# An antibody meets a Rieske domain

Our target was a Rieske domain-containing protein from Gemmatimonadota, and our binder was an antibody Fv.

Target sequence: MRWRRNYDMVDQNQSHVWTRVAGLDQCAPGNLLGVEADGLRIVLANVDGTIYALEDQCSHQDLPLSDGYLEDDQVECIYHGARFDACTGTATALPGIKPVTTFNVDIRGGDIYVEIAG

Starting antibody: VH: QVQLVQSGAEVKKPGASVKVSCKASGYTFSIPIDHWVRQAPGQGLEWMGRIIFSSGVTKYAPRLQDRVTMTRDTSTSTVYMELSSLRSEDTAVYYCARLEYDPSRPGIEELYWGQGTTVTVSS VL: DVVMTQSPLSLPVTLGQPASISCKSSQSLRQSVTSSKLNWFQQRPGQSPRRLIYKSSNRDSGVPDRFSGSGSGTDFTLKISRVEAEDVGVYYCMQDQRFPLTFGQGTRLEIK

Predicted complex (target, then binder):
Amino acid sequence: MRWRRNYDMVDQNQSHVWTRVAGLDQCAPGNLLGVEADGLRIVLANVDGTIYALEDQCSHQDLPLSDGYLEDDQVECIYHGARFDACTGTATALPGIKPVTTFNVDIRGGDIYVEIAG
Amino acid sequence: QVQLVQSGAEVKKPGASVKVSCKASGYTFSIPIDHWVRQAPGQGLEWMGRIIFSSGVTKYAPRLQDRVTMTRDTSTSTVYMELSSLRSEDTAVYYCARLEYDPSRPGIEELYWGQGTTVTVSS
Amino acid sequence: DVVMTQSPLSLPVTLGQPASISCKSSQSLRQSVTSSKLNWFQQRPGQSPRRLIYKSSNRDSGVPDRFSGSGSGTDFTLKISRVEAEDVGVYYCMQDQRFPLTFGQGTRLEIK
């Protein structure tokens, strides 16, 4: 992949930055890893070699998803038993559970970058 | 406080099945996750699996996956663990354990244990 | 499976003296920069297990402050600052980073 995503951005009081959050070797397949970028708590999920990034909160806030488990492509919260699709952030168990925000991921030279809106 | 009361001791023949119950009482703050752990005589602890009480979604230890079934009955606040095709090495004390989150104490999680159920498989 | 290795397996201690138990995992248990998914359990003779420590260093509810956990990644320690008679039992580490959840072999603590 030679081209970077999101370079067609226009300067209109909104900026997006790519932030290095971890080395790829720090988030092995099947693992979750909690990281921080620009004050945001983010959980990385390695689904069979593909890294996804979600807001590190279960349900509403302050309950980290990174305390939980990754089972296949589902992130399981130990606090509420809710399950979320790692790619889309959508709840996959109970109706009425709000989705978790996701972030774009780019792997650069063995490092994991996440796109954060400023 | 949550209290977990398990069904009584069982004596089984090889090849039979056993179903152990674990009844929860007391106030619950969140959606519980119930684990099962066993301990053979003189041995350490072995995790068997867990069930998410609200949805019934399970995850089992691979060694037991083809023989263990966990279910729950939301109307009686009871979880069950059934182990089939019993062998002498399944002789153990079987524990249920419930993980809950207390919203009145942010960041604090509680783990409650049943009293254990002895299952003896005579060879 | 993540292999959990405890040492020592037998720990005779003089009453009132400190005790230290080591636990090593076959792979990293890091949950975040500051936290690892490592738990410590106590099992007194004839009783159900009781969690002492979760997320490597957080004491569970009702656990005396003479118990402390430390370590990160793959190497962890449970310390008892002054052993009391009621501390007799078997201590287990357990990881909850990956399924299946796995325990160490246990460390039997005895009073000399």
């Amino acid at each position: 992949m030679r081209w970077r995503r999101n370079y067609d951005m226009v300067d209109q009081n909104q900026s997006h930055v790519w932030t290095r959050v971890a080395g790829l070797d720090q988030c092995a397949p099947g693992n979750l890893l909690g990281v921080e970028a620009d004050g945001l708590r983010i959980v990385l999920a390695n689904v069979d070699g593909t890294i996804y990034a979600l807001e590190d909160q279960c349900s509403h806030q302050d309950l980290p998803l990174s305390d939980g488990y990754l089972e296949d492509d589902q992130v399981e919260c130990i606090y509420h038993g809710a399950r979320f699709d790692a790619c889309t952030g959508t709840a996959t168990a109970l109706p009425g559970i709000k989705p978790v925000t996701t972030f774009n991921v780019d792997i650069r030279g063995g490092d994991i970058y996440v796109e954060i809106a400023g | 406080q949550v209290q977990l009361v398990q069904s009584g001791a069982e004596v089984k023949k090889p090849g039979a099945s056993v179903k152990v119950s674990c009844k929860a009482s007391g106030y619950t703050f969140s959606i519980p996750i119930d684990h099962w752990v066993r301990q053979a005589p003189g041995q350490g602890l072995e995790w068997m699996g867990r069930i998410i009480f609200s949805s019934g979604v399970t995850k089992y230890a691979p060694r037991l996956q083809d023989r263990v079934t966990m279910t729950r009955d939301t109307s009686t606040s009871t979880v069950y663990m059934e182990l089939s095709s019993l062998r002498s090495e399944d002789t153990a004390v079987y524990y249920c354990a419930r993980l809950e989150y207390d919203p009145s104490r942010p960041g604090i999680e509680e783990l409650y244990w049943g009293q254990g159920t002895t299952v003896t498989v005579s060879s | 499976d993540v292999v959990m290795t405890q040492s020592p397996l037998s720990l005779p201690v003089t009453l009132g003296q400190p005790a230290s138990i080591s636990c090593k995992s076959s792979q990293s248990l890091r949950q975040s920069v500051t936290s690892s998914k490592l738990n410590w359990f106590q099992q007194r003779p004839g009783q159900s297990p009781r969690r002492l420590i979760y997320k490597s260093s957080n004491r569970d509810s009702g656990v005396p402050d003479r118990f402390s956990g430390s370590g990160s990644g793959t190497d962890f320690t449970l310390k008892i600052s002054r052993v009391e008679a009621e501390d007799v039992g078997v201590y287990y580490c357990m990881q909850d980073q990956r399924f299946p959840l796995t325990f160490g072999q246990g460390t039997r603590l005895e009073i000399k």

The site brought together a stretch from D25 to G34, a region around Y69 with the acids D67, E71 and E76, and a loop bearing I78, Y79 and H80. Target residues appear without a prefix, while H: and L: mark the antibody's heavy and light chains, each numbered sequentially.

Every structure and binding effect here was predicted by a model, and none was measured in an experiment. Each step was compared with the best design so far, which we called the parent.

## 1. H:I33→T and L:F99→L

We began with two hydrophobic contacts: H:I33 rested against I78, and L:F99 against Y69. With threonine and leucine in their places, predicted binding hardly moved, and the parent stayed. Leucine still met Y69, while threonine only grazed I78, suggesting some tolerance for smaller side chains.

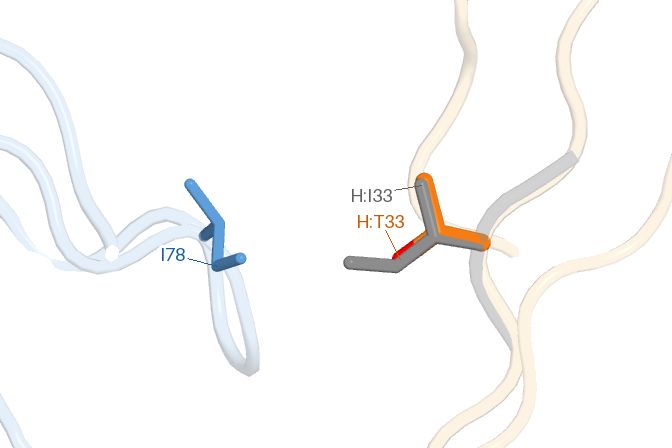
H:I33→T beside I78, with the old binder laid onto the new pose; the old side chain is gray, the new one orange and target residues blue. Here and below, any dashes link polar atoms that lie close in one sampled model; some don't hold up in repeat predictions, and the text doesn't count them.

## 2. H:L99→D and L:L101→Q

Next, two leucines gave way to polar residues. H:L99 had no lasting target contact, whereas L:L101 lay against Y69. The predicted effect was neutral, so we kept the parent. The aspartate found no partner, and the glutamine hydrogen-bonded to Y69, perhaps an even trade for leucine's packing.

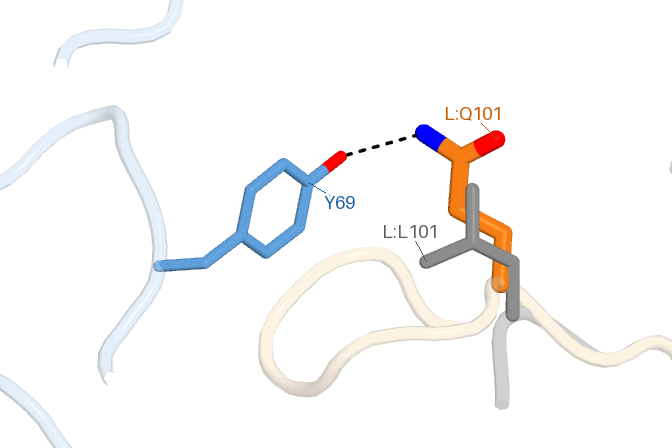
L:L101→Q beside Y69.

## 3. L:T34→S and L:D96→N

These replacements removed a methyl group from L:T34, which had no regular target partner, and the charge from L:D96, which brushed Y69. The modelled interaction was about as strong, and neither was retained. Asparagine settled against Y69, apparently to little advantage, while serine remained unengaged.

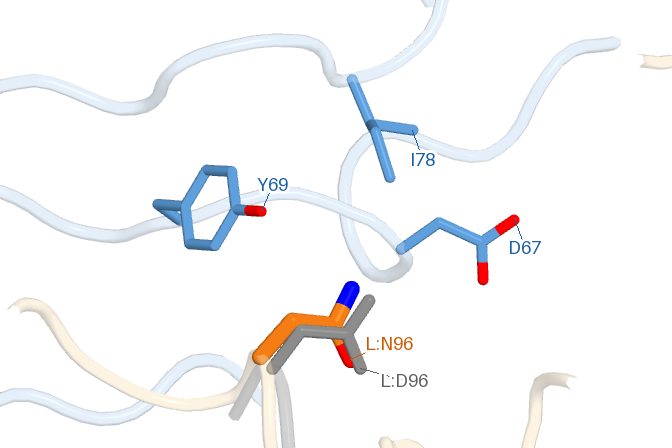
L:D96→N with D67, Y69 and I78.

## 4. L:R30→L and L:Q97→I

In CDR-L1, L:R30 skimmed target residues L32 and L33; in CDR-L3, L:Q97 leaned on N31. Making both hydrophobic gave a better predicted binder, which became the parent.

Leucine now lay against Q26 and isoleucine against N31, although L:K37 lost its hydrogen bond to the S66 backbone. Nonpolar side chains may have been cheaper to bury here, but we could not divide the credit between them.

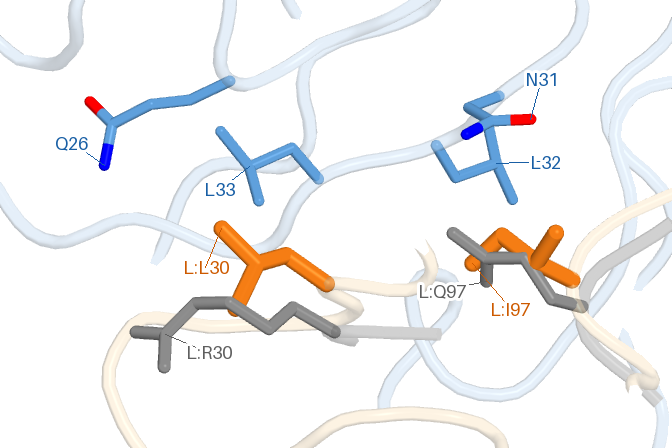
L:Q97→I and L:R30→L with target residues Q26, N31, L32 and L33.

## 5. H:T58→D and H:Y101→E

What about two more acids? H:T58 made no consistent target contact, while H:Y101, in CDR-H3, rested on Y79. The pair was predicted to diminish binding and was dropped.

Glutamate merely brushed L63, and although H:E109 moved against Y79, L:S28 lost a backbone hydrogen bond to N31. Lost aromatic packing, extra negative charge near an acidic site, or both could have been responsible.

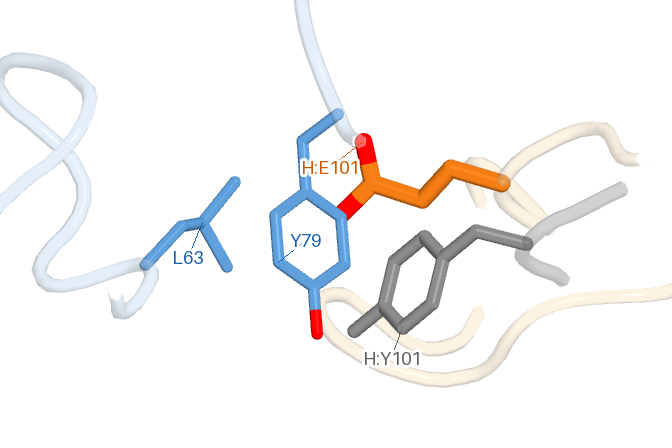
H:Y101→E with target residues L63 and Y79.

## 6. L:R98→Q

Here a single residue changed, an arginine in CDR-L3 that hydrogen-bonded to the P29 backbone. With glutamine, the modelled interaction got stronger, and we had a new parent.

Glutamine kept that bond and added one to N31. Elsewhere, L:Q27 gained packing with A28 and a bond to the P29 backbone, and the L:D96 backbone bonded to Y69. The shorter, neutral amide probably let both light-chain loops seat more closely.

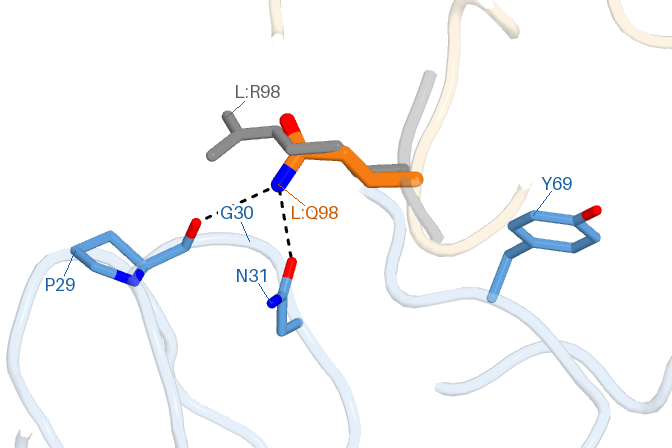
L:R98→Q with P29, G30, N31 and Y69.

## 7. L:S28→G

L:S28 bonded to N31 through its backbone, and this step removed its side chain. By the model, the antibody was about as likely to bind, so serine stayed. Glycine made the same bond, which plausibly explained the tolerance.

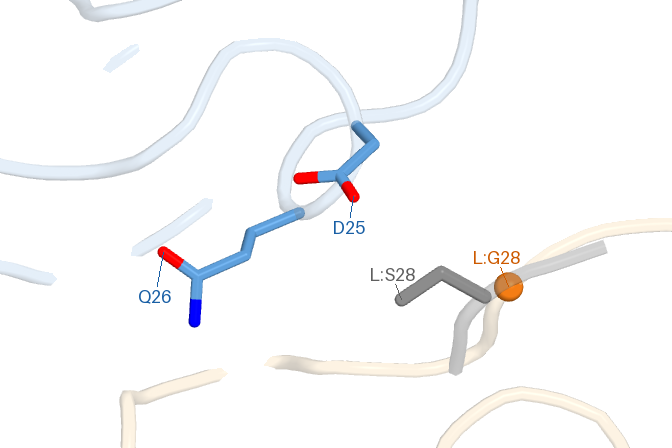
L:S28→G near D25 and Q26.

## 8. H:E100→D and H:Y101→R

Back in CDR-H3, H:E100 had no stable target partner and H:Y101 lay on Y79. The replacements left predicted binding much the same, and the parent stood. Aspartate stayed unengaged, while arginine lay across I78 and Y79, its long side chain perhaps standing in for the ring.

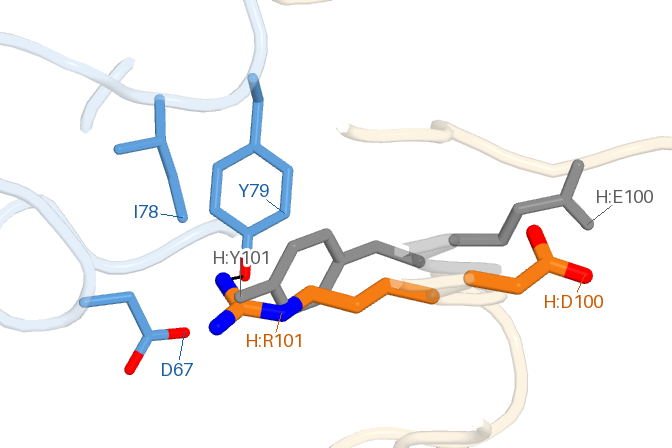
H:Y101→R and H:E100→D with D67, I78 and Y79.

## 9. H:V57→T and L:K37→R

H:V57 lightly touched E76, G81 and R83, and L:K37 hydrogen-bonded to the D67 backbone. The predicted effect was negligible, and we took neither replacement forward.

Yet arginine bonded to the backbones of S66, D67 and G68, and both bonded to and leaned on Y69; threonine just grazed E76. The contacts did not explain why this richer network brought no gain.

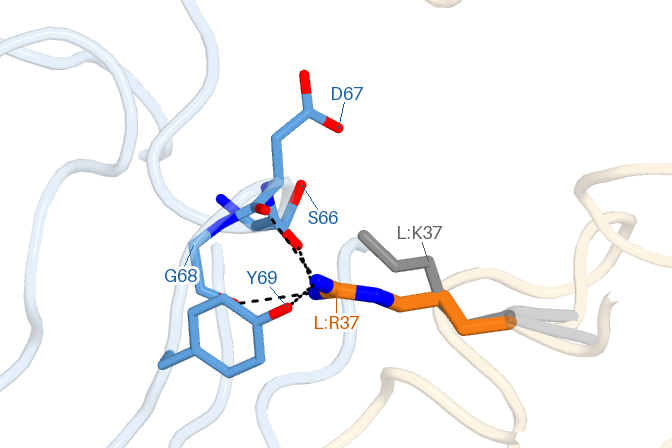
L:K37→R with S66, D67, G68 and Y69.

## 10. H:S55→G and H:Y101→H

This step altered a serine bonded to the backbone of target H80 and the tyrosine against Y79. The result was a comparable predicted binder, leaving the parent in place. Glycine lost the bond, while histidine touched both I78 and Y79. The effects may have cancelled, or both may have been small.

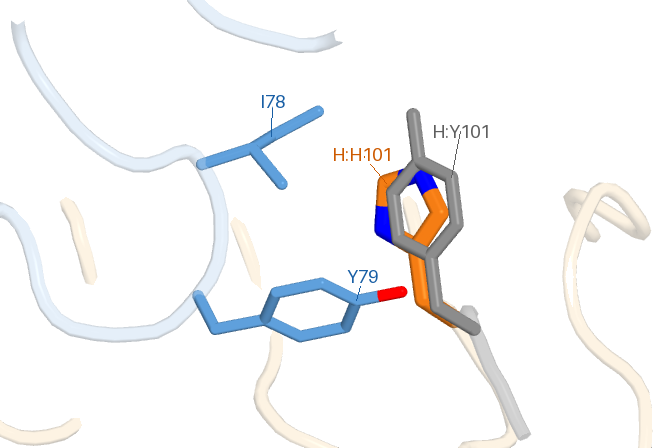
H:Y101→H beside I78 and Y79.

## 11. H:Y101→P and L:L101→W

Now position 101 changed in both chains, where H:Y101 met Y79 and L:L101 met Y69. Together, the replacements were predicted to boost binding, and both entered the parent.

Proline fitted against I78 and Y79, and tryptophan hydrogen-bonded to Y69. H:P103 reached L63, H:R50 gained a salt bridge with E71, and H:I31 shifted from Y79 to H80. Proline may have stiffened CDR-H3 in a useful shape, and the indole may have offered bulk along with its bond, but neither was tested alone.

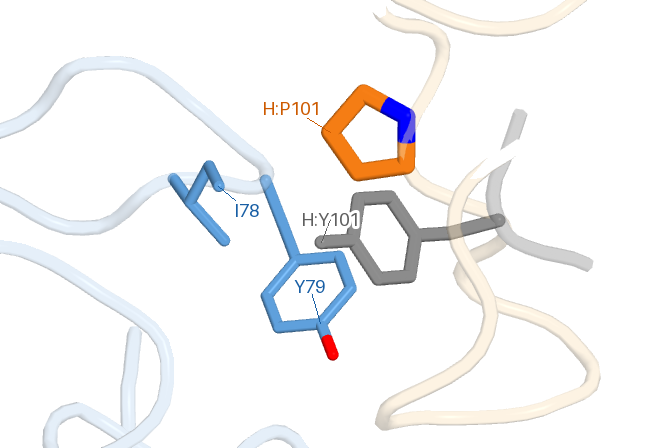
H:Y101→P beside I78 and Y79.

## 12. H:I52→H and L:S28→T

H:I52 scarcely reached E76. L:S28 lay against Q26, bonded to that residue's backbone, and used its own backbone to bond to N31. The modelled interaction held level, so the parent remained.

Histidine hydrogen-bonded to E76. Threonine touched Q26 and A28 and kept the N31 bond, but lost the one to Q26, possibly offsetting the gain.

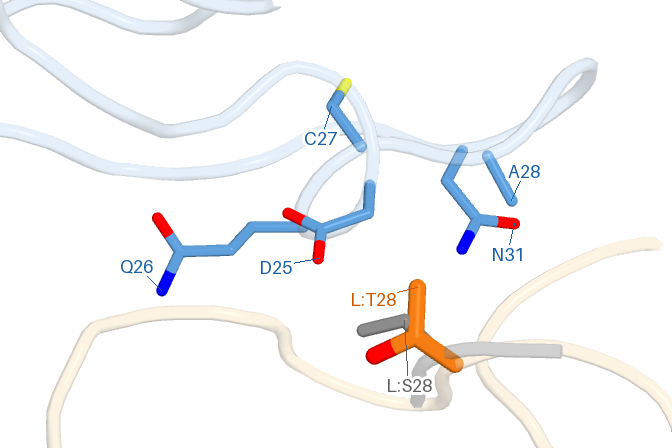
L:S28→T with D25, Q26, C27, A28 and N31.

## 13. L:F99→I

The ring of L:F99 now spanned Y69 and E71. Isoleucine made little difference to predicted binding and was not adopted. It retained only the Y69 contact, and H:I31 slipped off H80. As with leucine earlier, an aliphatic side chain against Y69 seemed sufficient.

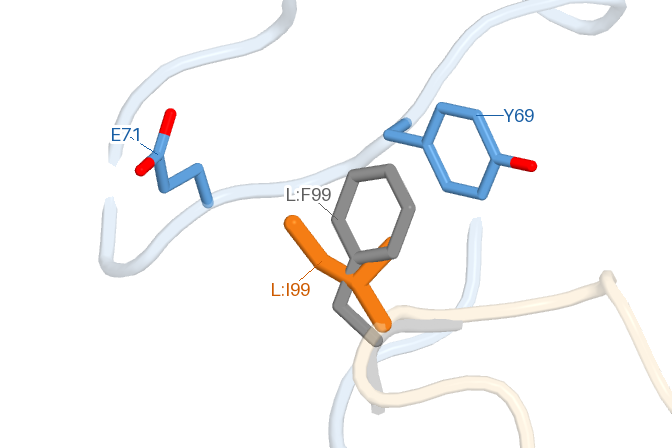
L:F99→I with Y69 and E71.

## 14. L:S28→R and L:Q98→N

L:S28 engaged Q26 and N31, while L:Q98 rested on G30 and bonded to N31 and the P29 backbone. With one lengthened and the other shortened, the antibody was far less likely to bind, by the model, and we kept the parent.

Arginine traded serine's contacts for a salt bridge with D25. Asparagine held only N31, and L:Q27 left A28 and P29 for N31. H:P103 also lost Y79. Despite new bonds from L:K37, the disrupted network around P29 probably cost too much, though either replacement could have been the cause.

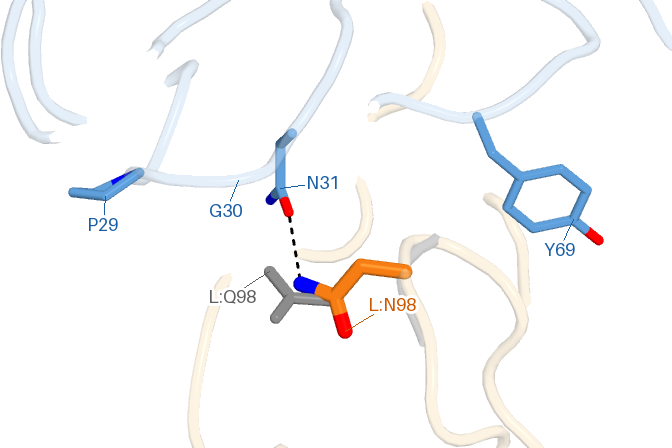
L:Q98→N with P29, G30, N31 and Y69.

## 15. L:Q31→L and L:I97→K

L:Q31 paired backbone to backbone with G34, and its side chain bonded to D67 and the S66 backbone. L:I97 sat against N31. The predicted effect was strongly negative, and both replacements were discarded.

Leucine, lacking an amide, kept only the G34 bond. Lysine still touched N31 and added a bond to the target's L32 backbone, but H:R50 lost its bridge to E71. Lost polar bonds and a partly buried charge were both plausible causes.

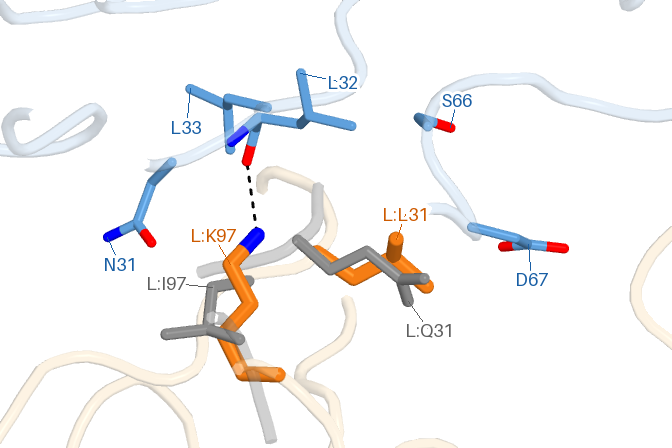
L:Q31→L and L:I97→K with target residues N31, L32, L33, S66 and D67.

## 16. L:D96→Y and L:I97→L

Of these CDR-L3 neighbours, L:D96 bonded through its backbone to Y69, and L:I97 contacted N31. Replacing them produced a far poorer predicted binder, which we set aside.

Leucine still met N31, but tyrosine only skimmed Y69. CDR-L1 rearranged, gaining some bonds but losing those to the P29 and Q26 backbones, and H:I33 left I78. The bulky ring, or the altered branching next door, may have shifted how the loops sat.

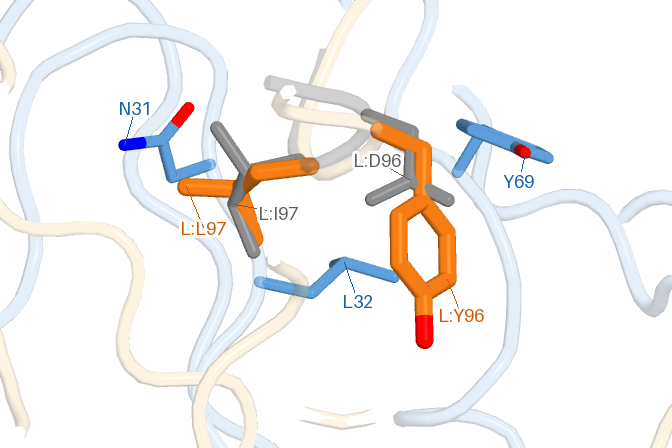
L:I97→L and L:D96→Y with target residues N31, L32 and Y69.

## What the target wanted

The best design came from step 11 and was a far better predicted binder than the start, with a confidently modelled interface. It carried H:Y101→P, L:R30→L, L:Q97→I, L:R98→Q and L:L101→W.

Final antibody: VH: QVQLVQSGAEVKKPGASVKVSCKASGYTFSIPIDHWVRQAPGQGLEWMGRIIFSSGVTKYAPRLQDRVTMTRDTSTSTVYMELSSLRSEDTAVYYCARLEPDPSRPGIEELYWGQGTTVTVSS VL: DVVMTQSPLSLPVTLGQPASISCKSSQSLLQSVTSSKLNWFQQRPGQSPRRLIYKSSNRDSGVPDRFSGSGSGTDFTLKISRVEAEDVGVYYCMQDIQFPWTFGQGTRLEIK

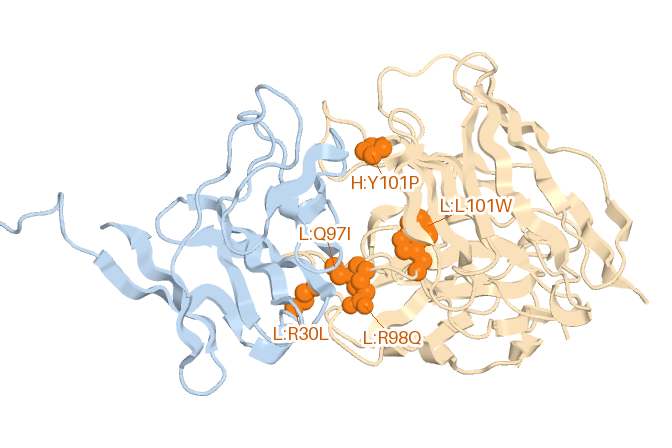
The final complex, with the target pale blue, the binder pale orange and side chains that differ from the start as orange spheres.

So what did the predictions favor? The clearest preference was glutamine at L:98, long enough to bridge P29 and N31. Around it, L:Q27, L:S28 and L:Q31 supplied hydrogen bonds, and nonpolar L:L30 and L:I97, favored as a pair, covered Q26 and N31.

Y69 was held by the L:D96 backbone, a hydrophobic residue at L:99, and tryptophan at L:101, favored jointly with proline at H:101. That proline, H:I33 and H:P103 offered nonpolar surface to I78 and Y79, while H:R50 supplied positive charge for E71 and E76.

The warnings all came from paired replacements: the predictions disfavored acids at H:58 and H:101, arginine at L:28 with a shorter amide at L:98, leucine at L:31 with lysine at L:97, and tyrosine at L:96 with leucine at L:97. Extra hydrogen bonds often changed little, and the favored designs were those that kept several loops seated together.